How does a binder hold a surface where acids and bases lie side by side, with little hydrocarbon to grip? That is the problem posed by this largely helical site on V-type ATP synthase subunit F, from the Terrabacteria group. The binder is a nanobody, numbered sequentially rather than by an antibody scheme.

Target: MYRLGIITDSESATGFRLAGADVREAATPQEALEHLRSFVTLDYGLVAINEALLEGTGEERTRMLRDRDLPIIVPFPATQAVIESGEVYIARLVKEHIGFYVKLR

Starting nanobody: QVQLVESGGGLVQPGGRLRLSCAASGFTSSIDVMQWYRQSPGTERELVAAIDIRGGRTDYGDSVKGRFTISRDNAKTTVYLEMNSLKPEDTATYYCSAVSPRGIYWGRGTQVTVSS

Predicted structure:
Amino acid sequence: MYRLGIITDSESATGFRLAGADVREAATPQEALEHLRSFVTLDYGLVAINEALLEGTGEERTRMLRDRDLPIIVPFPATQAVIESGEVYIARLVKEHIGFYVKLR
Amino acid sequence: QVQLVESGGGLVQPGGRLRLSCAASGFTSSIDVMQWYRQSPGTERELVAAIDIRGGRTDYGDSVKGRFTISRDNAKTTVYLEMNSLKPEDTATYYCSAVSPRGIYWGRGTQVTVSS
Repeated sequence: MYRLGIITDSESATGFRLAGADVREAATPQEALEHLRSFVTLDYGLVAINEALLEGTGEERTRMLRDRDLPIIVPFPATQAVIESGEVYIARLVKEHIGFYVKLR
Repeated sequence: QVQLVESGGGLVQPGGRLRLSCAASGFTSSIDVMQWYRQSPGTERELVAAIDIRGGRTDYGDSVKGRFTISRDNAKTTVYLEMNSLKPEDTATYYCSAVSPRGIYWGRGTQVTVSS
């Protein structure tokens, strides 16, 4: 069973937490990279990241995930949490990427 | 107030050993990962070791695998870094870090110098 992590800004984090997701708050792409490193250590399978926090991080993410199959990184639009609830987004993620093997929390 | 306090750094000869400690205090939310990073002048900060505080899974930087061991004392929220077979290349400032759902916290660092 694979675990799902969410990395996003503080304003949208609450909605994902209320939906029961494992959320890390980041204000900058550098903070997001540091949270991604911790999810690697925790052996997570899927990490959804607010796309605004991925700017300029491609080389470091590649280096971090070298020789690893997981986690799979799924960017989401900066407005995703505003447009749809965290619960709806998480359900869609599970349906689209891993089926019923993703564990919420 | 959240604090991470490193100790145990110092000067040691090549082939020697040191044990670093990091005590975490003031956290209101659970700590998920504690970790050690290091940085030498003119280089990027690099991961040395990390531990999943509750699950116990560890991860190490390639340059220290087999020589360094991270461990924990969850009752005191303290982690340790046992450094064996030290080399001049291990000379750096070593920083403790804690990761929680609310943020990532850093200690002030402790200096390790490996010199003959």

Nothing here is measured: the structures are predicted, and each outcome reflects how the predicting model rates the interface.

At the start, the nanobody's V33, A50, D52 and V99 cover the target's S38, T41 and L42, while its I104 rests on target E34 and H35. Salt bridges join binder D32, R45, R57, D59 and R102 to target R24, E34, D43, R68 and E25, respectively. Each variant is made from and compared with the baseline, the best design so far. All edits are in the nanobody.

## P101E and I104H

Problem: What happens when CDR3 takes P101E and I104H together?

Solution: Predicted affinity is about the same, and neither edit is kept. The backbone hydrogen bond from P101 to target R17 gives way to a salt bridge from E101 to target R105. H104 lies against target E34 and H35 as isoleucine does, and binder W106 gains contact with E34. Gains and losses may cancel.

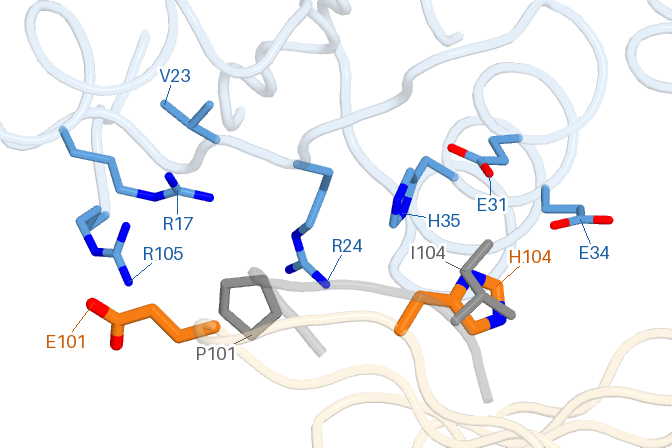
P101E and I104H, with old side chains gray, new ones orange, and target residues including R17, E34, H35 and R105 blue. Dashes in these pictures mark polar contacts in a single prediction; the text goes by what most predictions agree on, which may be fewer bonds.

## D52E

Problem: D52E lengthens a CDR2 acid by one methylene. Does it matter?

Solution: The calculation strongly disfavors it. D52 rests against target L42, whereas the glutamate variant cannot be placed reliably. Since the charge is unchanged, length or shape is the likely cause.

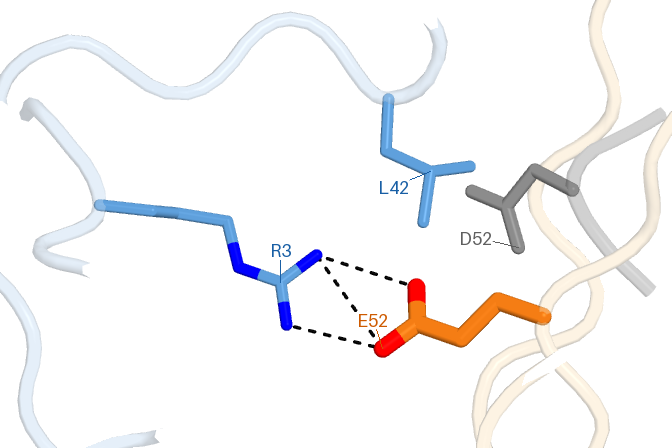
D52E beside target R3 and L42.

## D32Y

Problem: How does D32Y, an aromatic ring for an acid in CDR1, fare?

Solution: Predicted affinity is far lower. D32 pairs with target R24, and with tyrosine the model finds no convincing arrangement. The missing charge, the added bulk or both could be responsible.

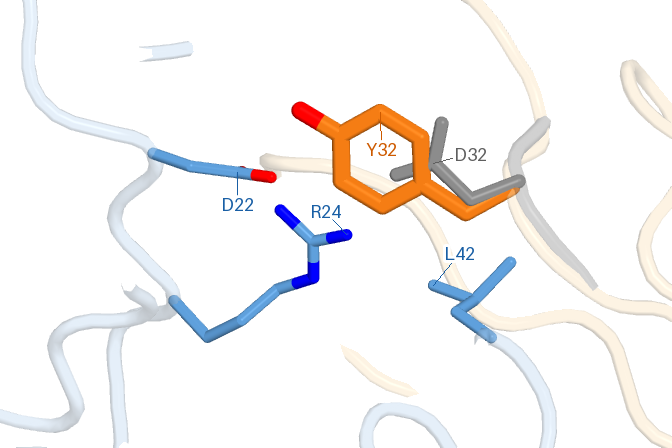
D32Y laid onto the baseline pose, near target D22, R24 and L42.

## S100R

Problem: What does S100R do by adding a long cation to CDR3?

Solution: Predicted affinity hardly moves, so serine stays. Both side chains only graze target R24 and H35. Elsewhere, binder Y37 gains a hydrogen bond to target E34, without evident benefit.

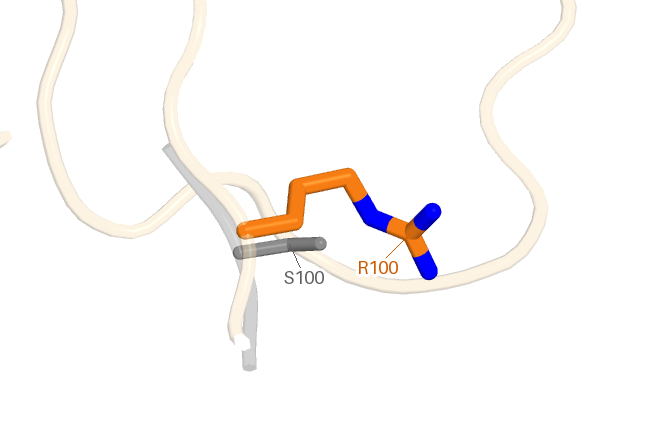
S100R, with no target residue near enough to draw.

## V33H and D59H

Problem: Suppose CDR1 and CDR2 each receive a histidine, through V33H and D59H. What follows?

Solution: The pair is heavily disfavored by the calculation. In the baseline, V33 nestles against target S38, T41 and L42, and D59 pairs with target R68. The variant has no dependable placement, and either edit could be to blame.

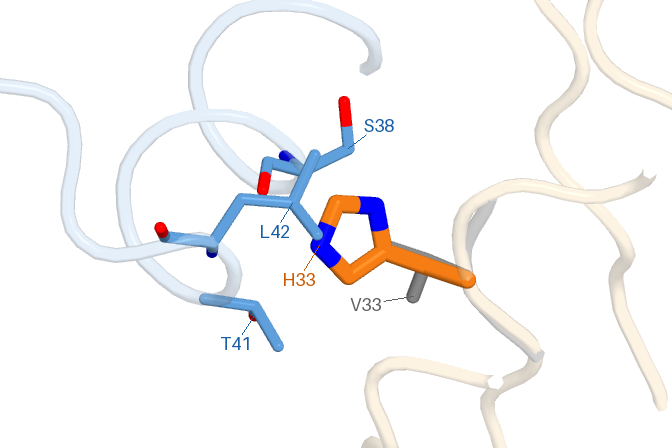
V33H superimposed on the baseline pose, with target S38, T41 and L42.

## I104R

Problem: I104R trades hydrocarbon for positive charge in CDR3. Which way does the prediction go?

Solution: Predicted affinity is much lower. I104 lies on target E34 and H35, so arginine might seem a natural partner for the glutamate, yet no credible complex emerges. This spot apparently calls for packing more than charge pairing.

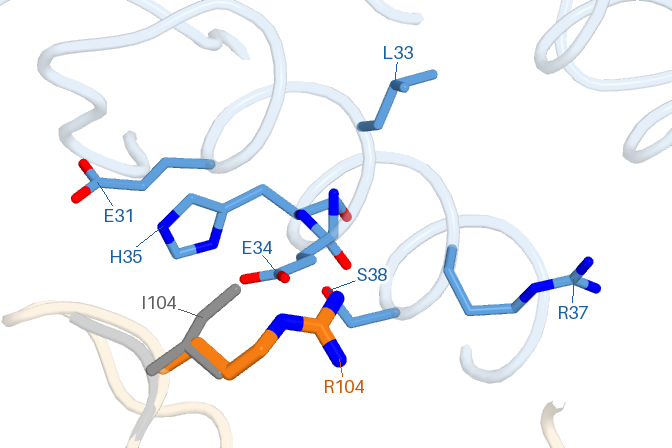
I104R overlaid on the baseline pose, near target E31, E34, H35 and S38.

## S100Y

Problem: What is the effect of a ring in place of the CDR3 serine, S100Y?

Solution: It is strongly disfavored by the calculation. Serine scarcely reaches target R24 and H35, but tyrosine leaves the docking uncertain. The contacts do not explain this, nor does size alone, since arginine is tolerated.

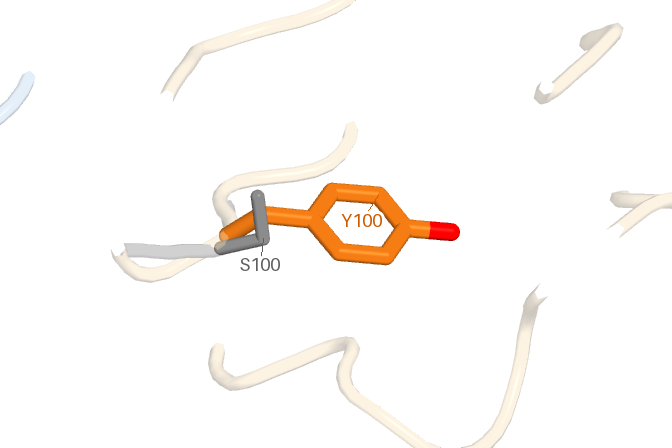
S100Y, with no target residue within drawing range.

## R102F

Problem: R102F replaces a CDR3 cation with a nonpolar ring. What is the result?

Solution: Predicted affinity is higher, and R102F enters the baseline. The salt bridge from R102 to target E25 disappears, and phenylalanine finds no lasting partner, so the contacts leave the gain unexplained. A modelled salt bridge is not necessarily a needed one.

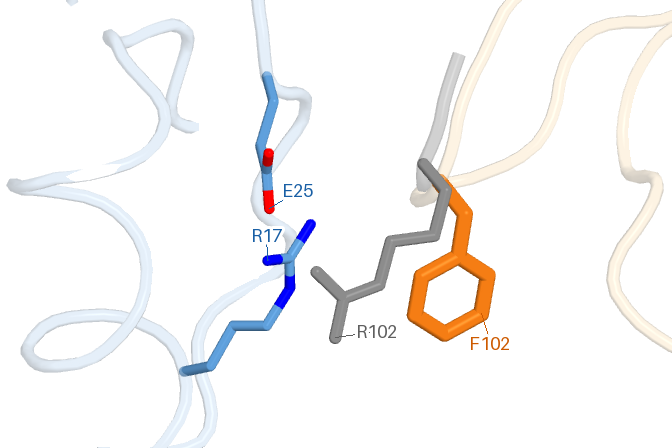
R102F with target R17 and E25.

## V99T

Problem: What comes of V99T, which swaps a methyl for a hydroxyl in CDR3?

Solution: The calculation favors it, and T99 joins F102 in the baseline. Threonine keeps valine's packing against target S38 and adds a hydrogen bond to it, plausibly suiting that polar neighbor at little cost in shape. Binder Y37, I104 and W106 also gain contact with target R37, E31 and E34, respectively.

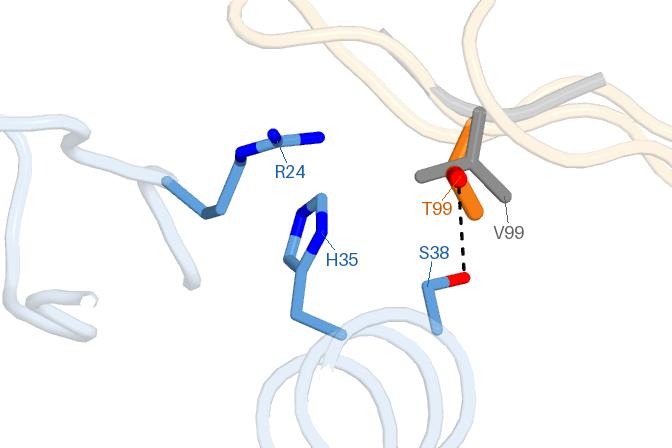
V99T among target R24, H35 and S38.

## I104K

Problem: How does this baseline respond to a flexible amine in CDR3, I104K?

Solution: Predicted affinity is sharply lower. Isoleucine now spans target E31, E34 and H35, while the lysine variant has no trustworthy pose. As with arginine, a long cation seems a poor substitute despite the nearby acids.

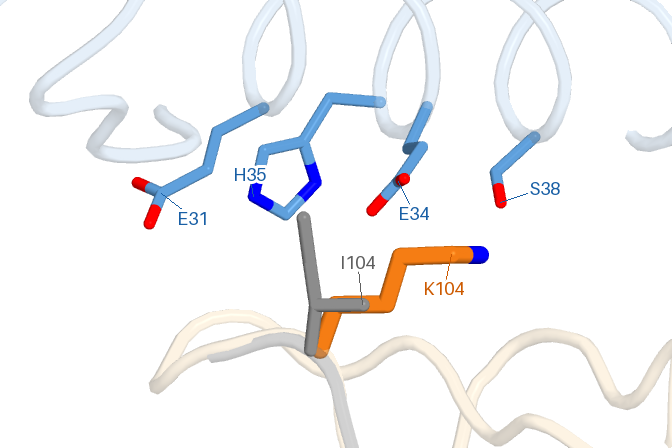
I104K laid onto the baseline pose, with target E31, E34, H35 and S38.

## S100Q

Problem: S100Q keeps this CDR3 position neutral and polar but extends it. What changes?

Solution: The variant is strongly disfavored by the calculation. Glutamine, like serine, only brushes target R24 and H35. Binder P101 gains a backbone hydrogen bond with target E25 and binder F102 meets target R17, while binder D32 loses its packing on target L42. These shifts do not clearly account for so large a drop.

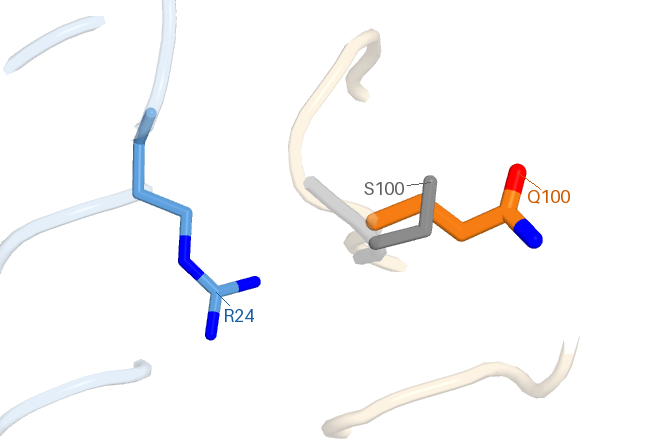
S100Q near target R24.

## D52N

Problem: What if D52N removes the charge in CDR2 while nearly preserving the shape?

Solution: Predicted affinity is far lower. With asparagine replacing the aspartate that touches target L42, the complex is no longer modelled with confidence. Taken with D52E, this suggests that both charge and geometry matter.

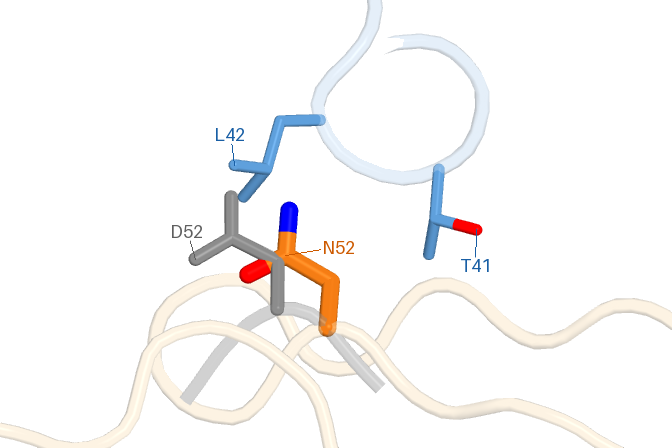
D52N beside target T41 and L42.

## D59G

Problem: D59G deletes a CDR2 side chain. How is that received?

Solution: The calculation disfavors it by a wide margin. Glycine cannot reproduce the salt bridge from D59 to target R68, and the binder's position becomes uncertain. That pairing probably matters, though added backbone flexibility may contribute.

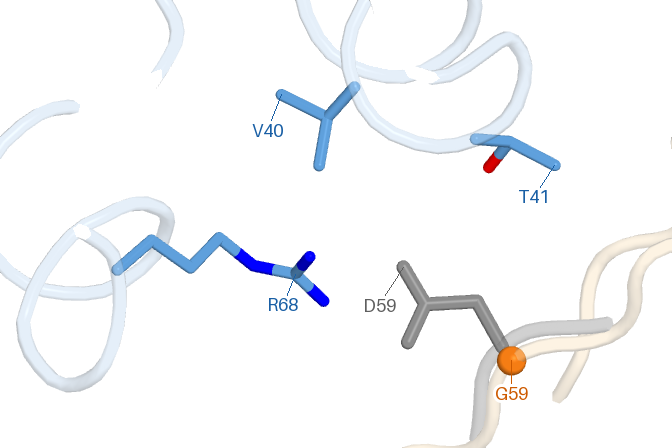
D59G superimposed on the baseline pose, near target V40, T41 and R68.

## S100D

Problem: What does a short acid do in CDR3, as S100D?

Solution: Predicted affinity is essentially unchanged, and the edit is left behind. Aspartate stays at the fringe of target R24 and H35, as serine does. Either charge is thus tolerated where neutral glutamine and tyrosine are not, a pattern the contacts cannot explain.

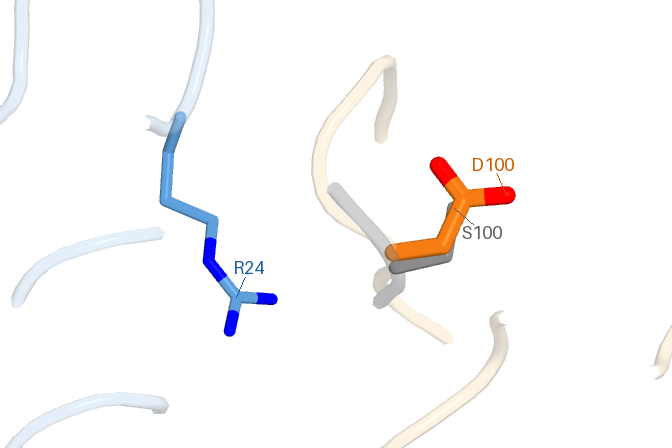
S100D near target R24.

## D52Q

Problem: D52Q makes the CDR2 aspartate both longer and neutral. Where does that lead?

Solution: It leads to much lower predicted affinity. The baseline's contact with target L42 gives way to an unresolved pose, consistent with the separate costs of lengthening and neutralizing this residue.

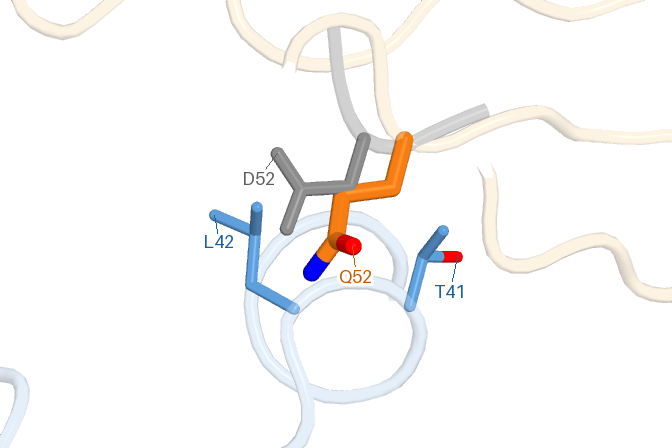
D52Q with target T41 and L42.

## D52L and R57W

Problem: How does a more hydrophobic CDR2, with D52L and R57W, compare?

Solution: It is heavily disfavored by the calculation. In the baseline, D52 touches target L42, while R57 hydrogen-bonds to the backbone of target T41 and lies along D43, close to the like charge of R68. Removing that possible repulsion does not rescue the variant, which cannot be docked reliably. The two edits' effects are inseparable here.

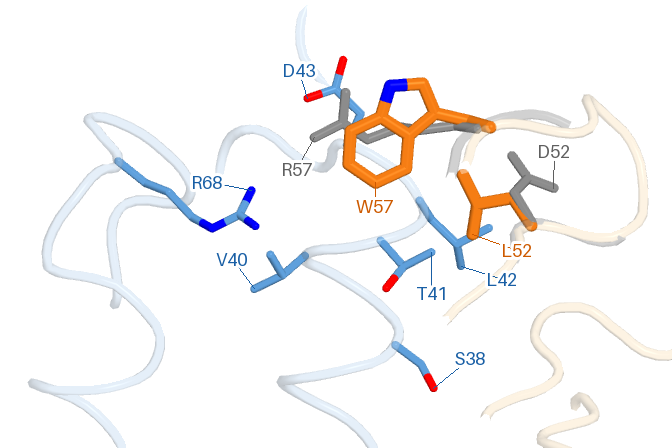
D52L and R57W overlaid on the baseline pose, with target T41, L42, D43 and R68.

## I104G

Problem: What happens when I104G strips this CDR3 position to its backbone?

Solution: Predicted affinity is lower. Packing across target E31, E34 and H35 dwindles to a glancing touch on H35. Binder F102 gains target R17, and binder D32 loses target L42. Leaving the space empty appears less costly than filling it with a long cation.

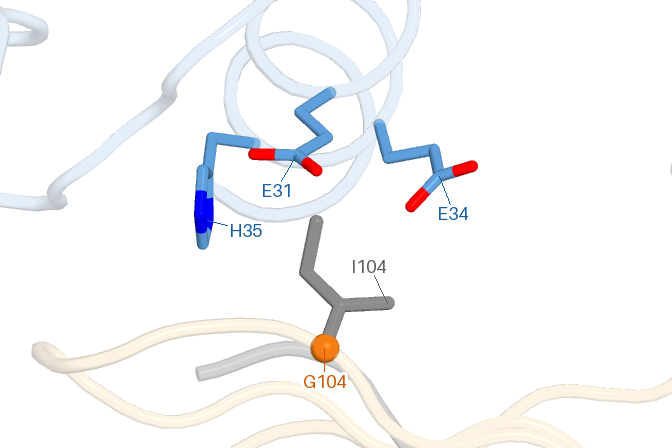
I104G opposite target E31, E34 and H35.

## D52P

Problem: D52P constrains the CDR2 backbone. What is the verdict?

Solution: The calculation disfavors it, though less severely than the other replacements of D52. Proline sits against target T41 instead of L42. Binder A50, R57 and W106 lose their packing on target T41, D43 and E34, respectively, and binder K65 approaches the like charge of target R66. The interface seems to shift into a poorer fit.

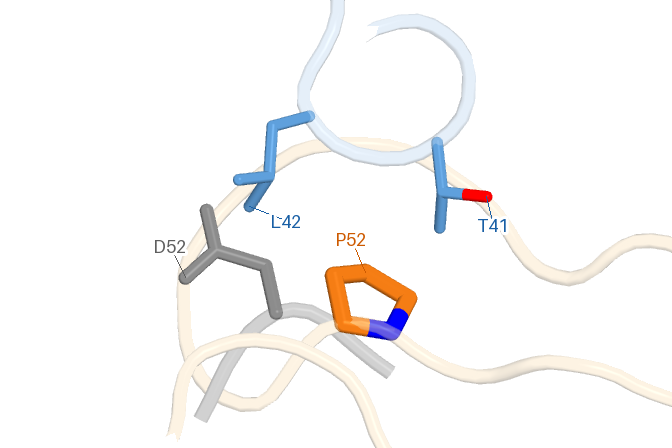
D52P beside target T41 and L42.

## F102K and I104V

Problem: F102K puts a cation back into CDR3, while I104V trims a carbon. How do they fare together?

Solution: Predicted affinity is higher, and both edits are kept. Where F102 has no steady partner, K102 packs against target E25 and forms a salt bridge with it, despite target R17 nearby. V104 retains isoleucine's contacts with target E31, E34 and H35. In the binder's framework, Y37 packs and hydrogen-bonds with target E34, and E44 pairs with target R63. Binder D32 and P101 lose packing on target L42 and R24, respectively. Neither edit can take the credit alone.

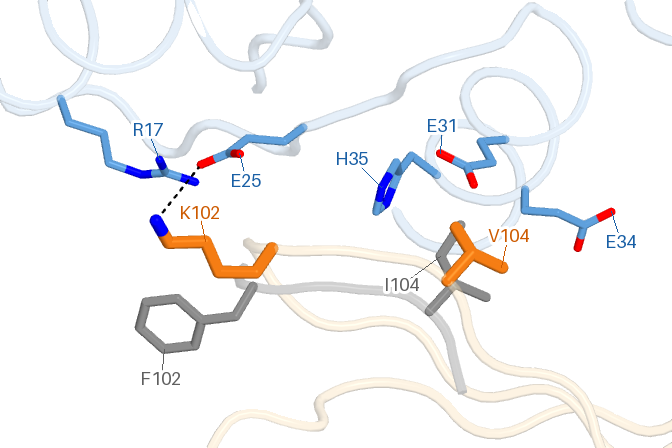
F102K and I104V with target R17, E25, E31, E34 and H35.

## What the target asks for

The best design carries V99T, R102K and I104V relative to the start. Its predicted affinity is far higher, although the modelled interface is only moderately confident.

Final nanobody: QVQLVESGGGLVQPGGRLRLSCAASGFTSSIDVMQWYRQSPGTERELVAAIDIRGGRTDYGDSVKGRFTISRDNAKTTVYLEMNSLKPEDTATYYCSATSPKGVYWGRGTQVTVSS

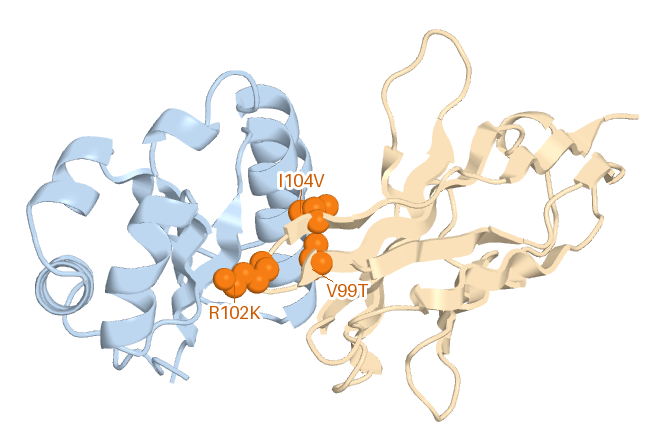
The final complex, with the target pale blue, the nanobody pale orange, and the side chains changed by V99T, R102K and I104V as orange spheres.

The predictions favor compact side chains against the target's helix. Binder position 99 does better with threonine, which offers target S38 a hydroxyl. Position 104 suits valine or isoleucine across target E31, E34 and H35, with histidine tolerated in one paired edit. V33 and A50 remain over the target's T41 region, though neither is tested alone.

Around this center, the predictions favor keeping binder D32 opposite target R24, D59 opposite target R68, and specifically aspartate at position 52. Binder R57 holds target T41 and D43, and framework Y37, R45 and W106 gather on target E34, but their individual worth is untested. Position 102 is more permissive, with phenylalanine and lysine each appearing in a favored variant.

The calculation disfavors long cations or glycine at 104, tyrosine or glutamine at 100, and every tested replacement of the acids at 32, 52 and 59.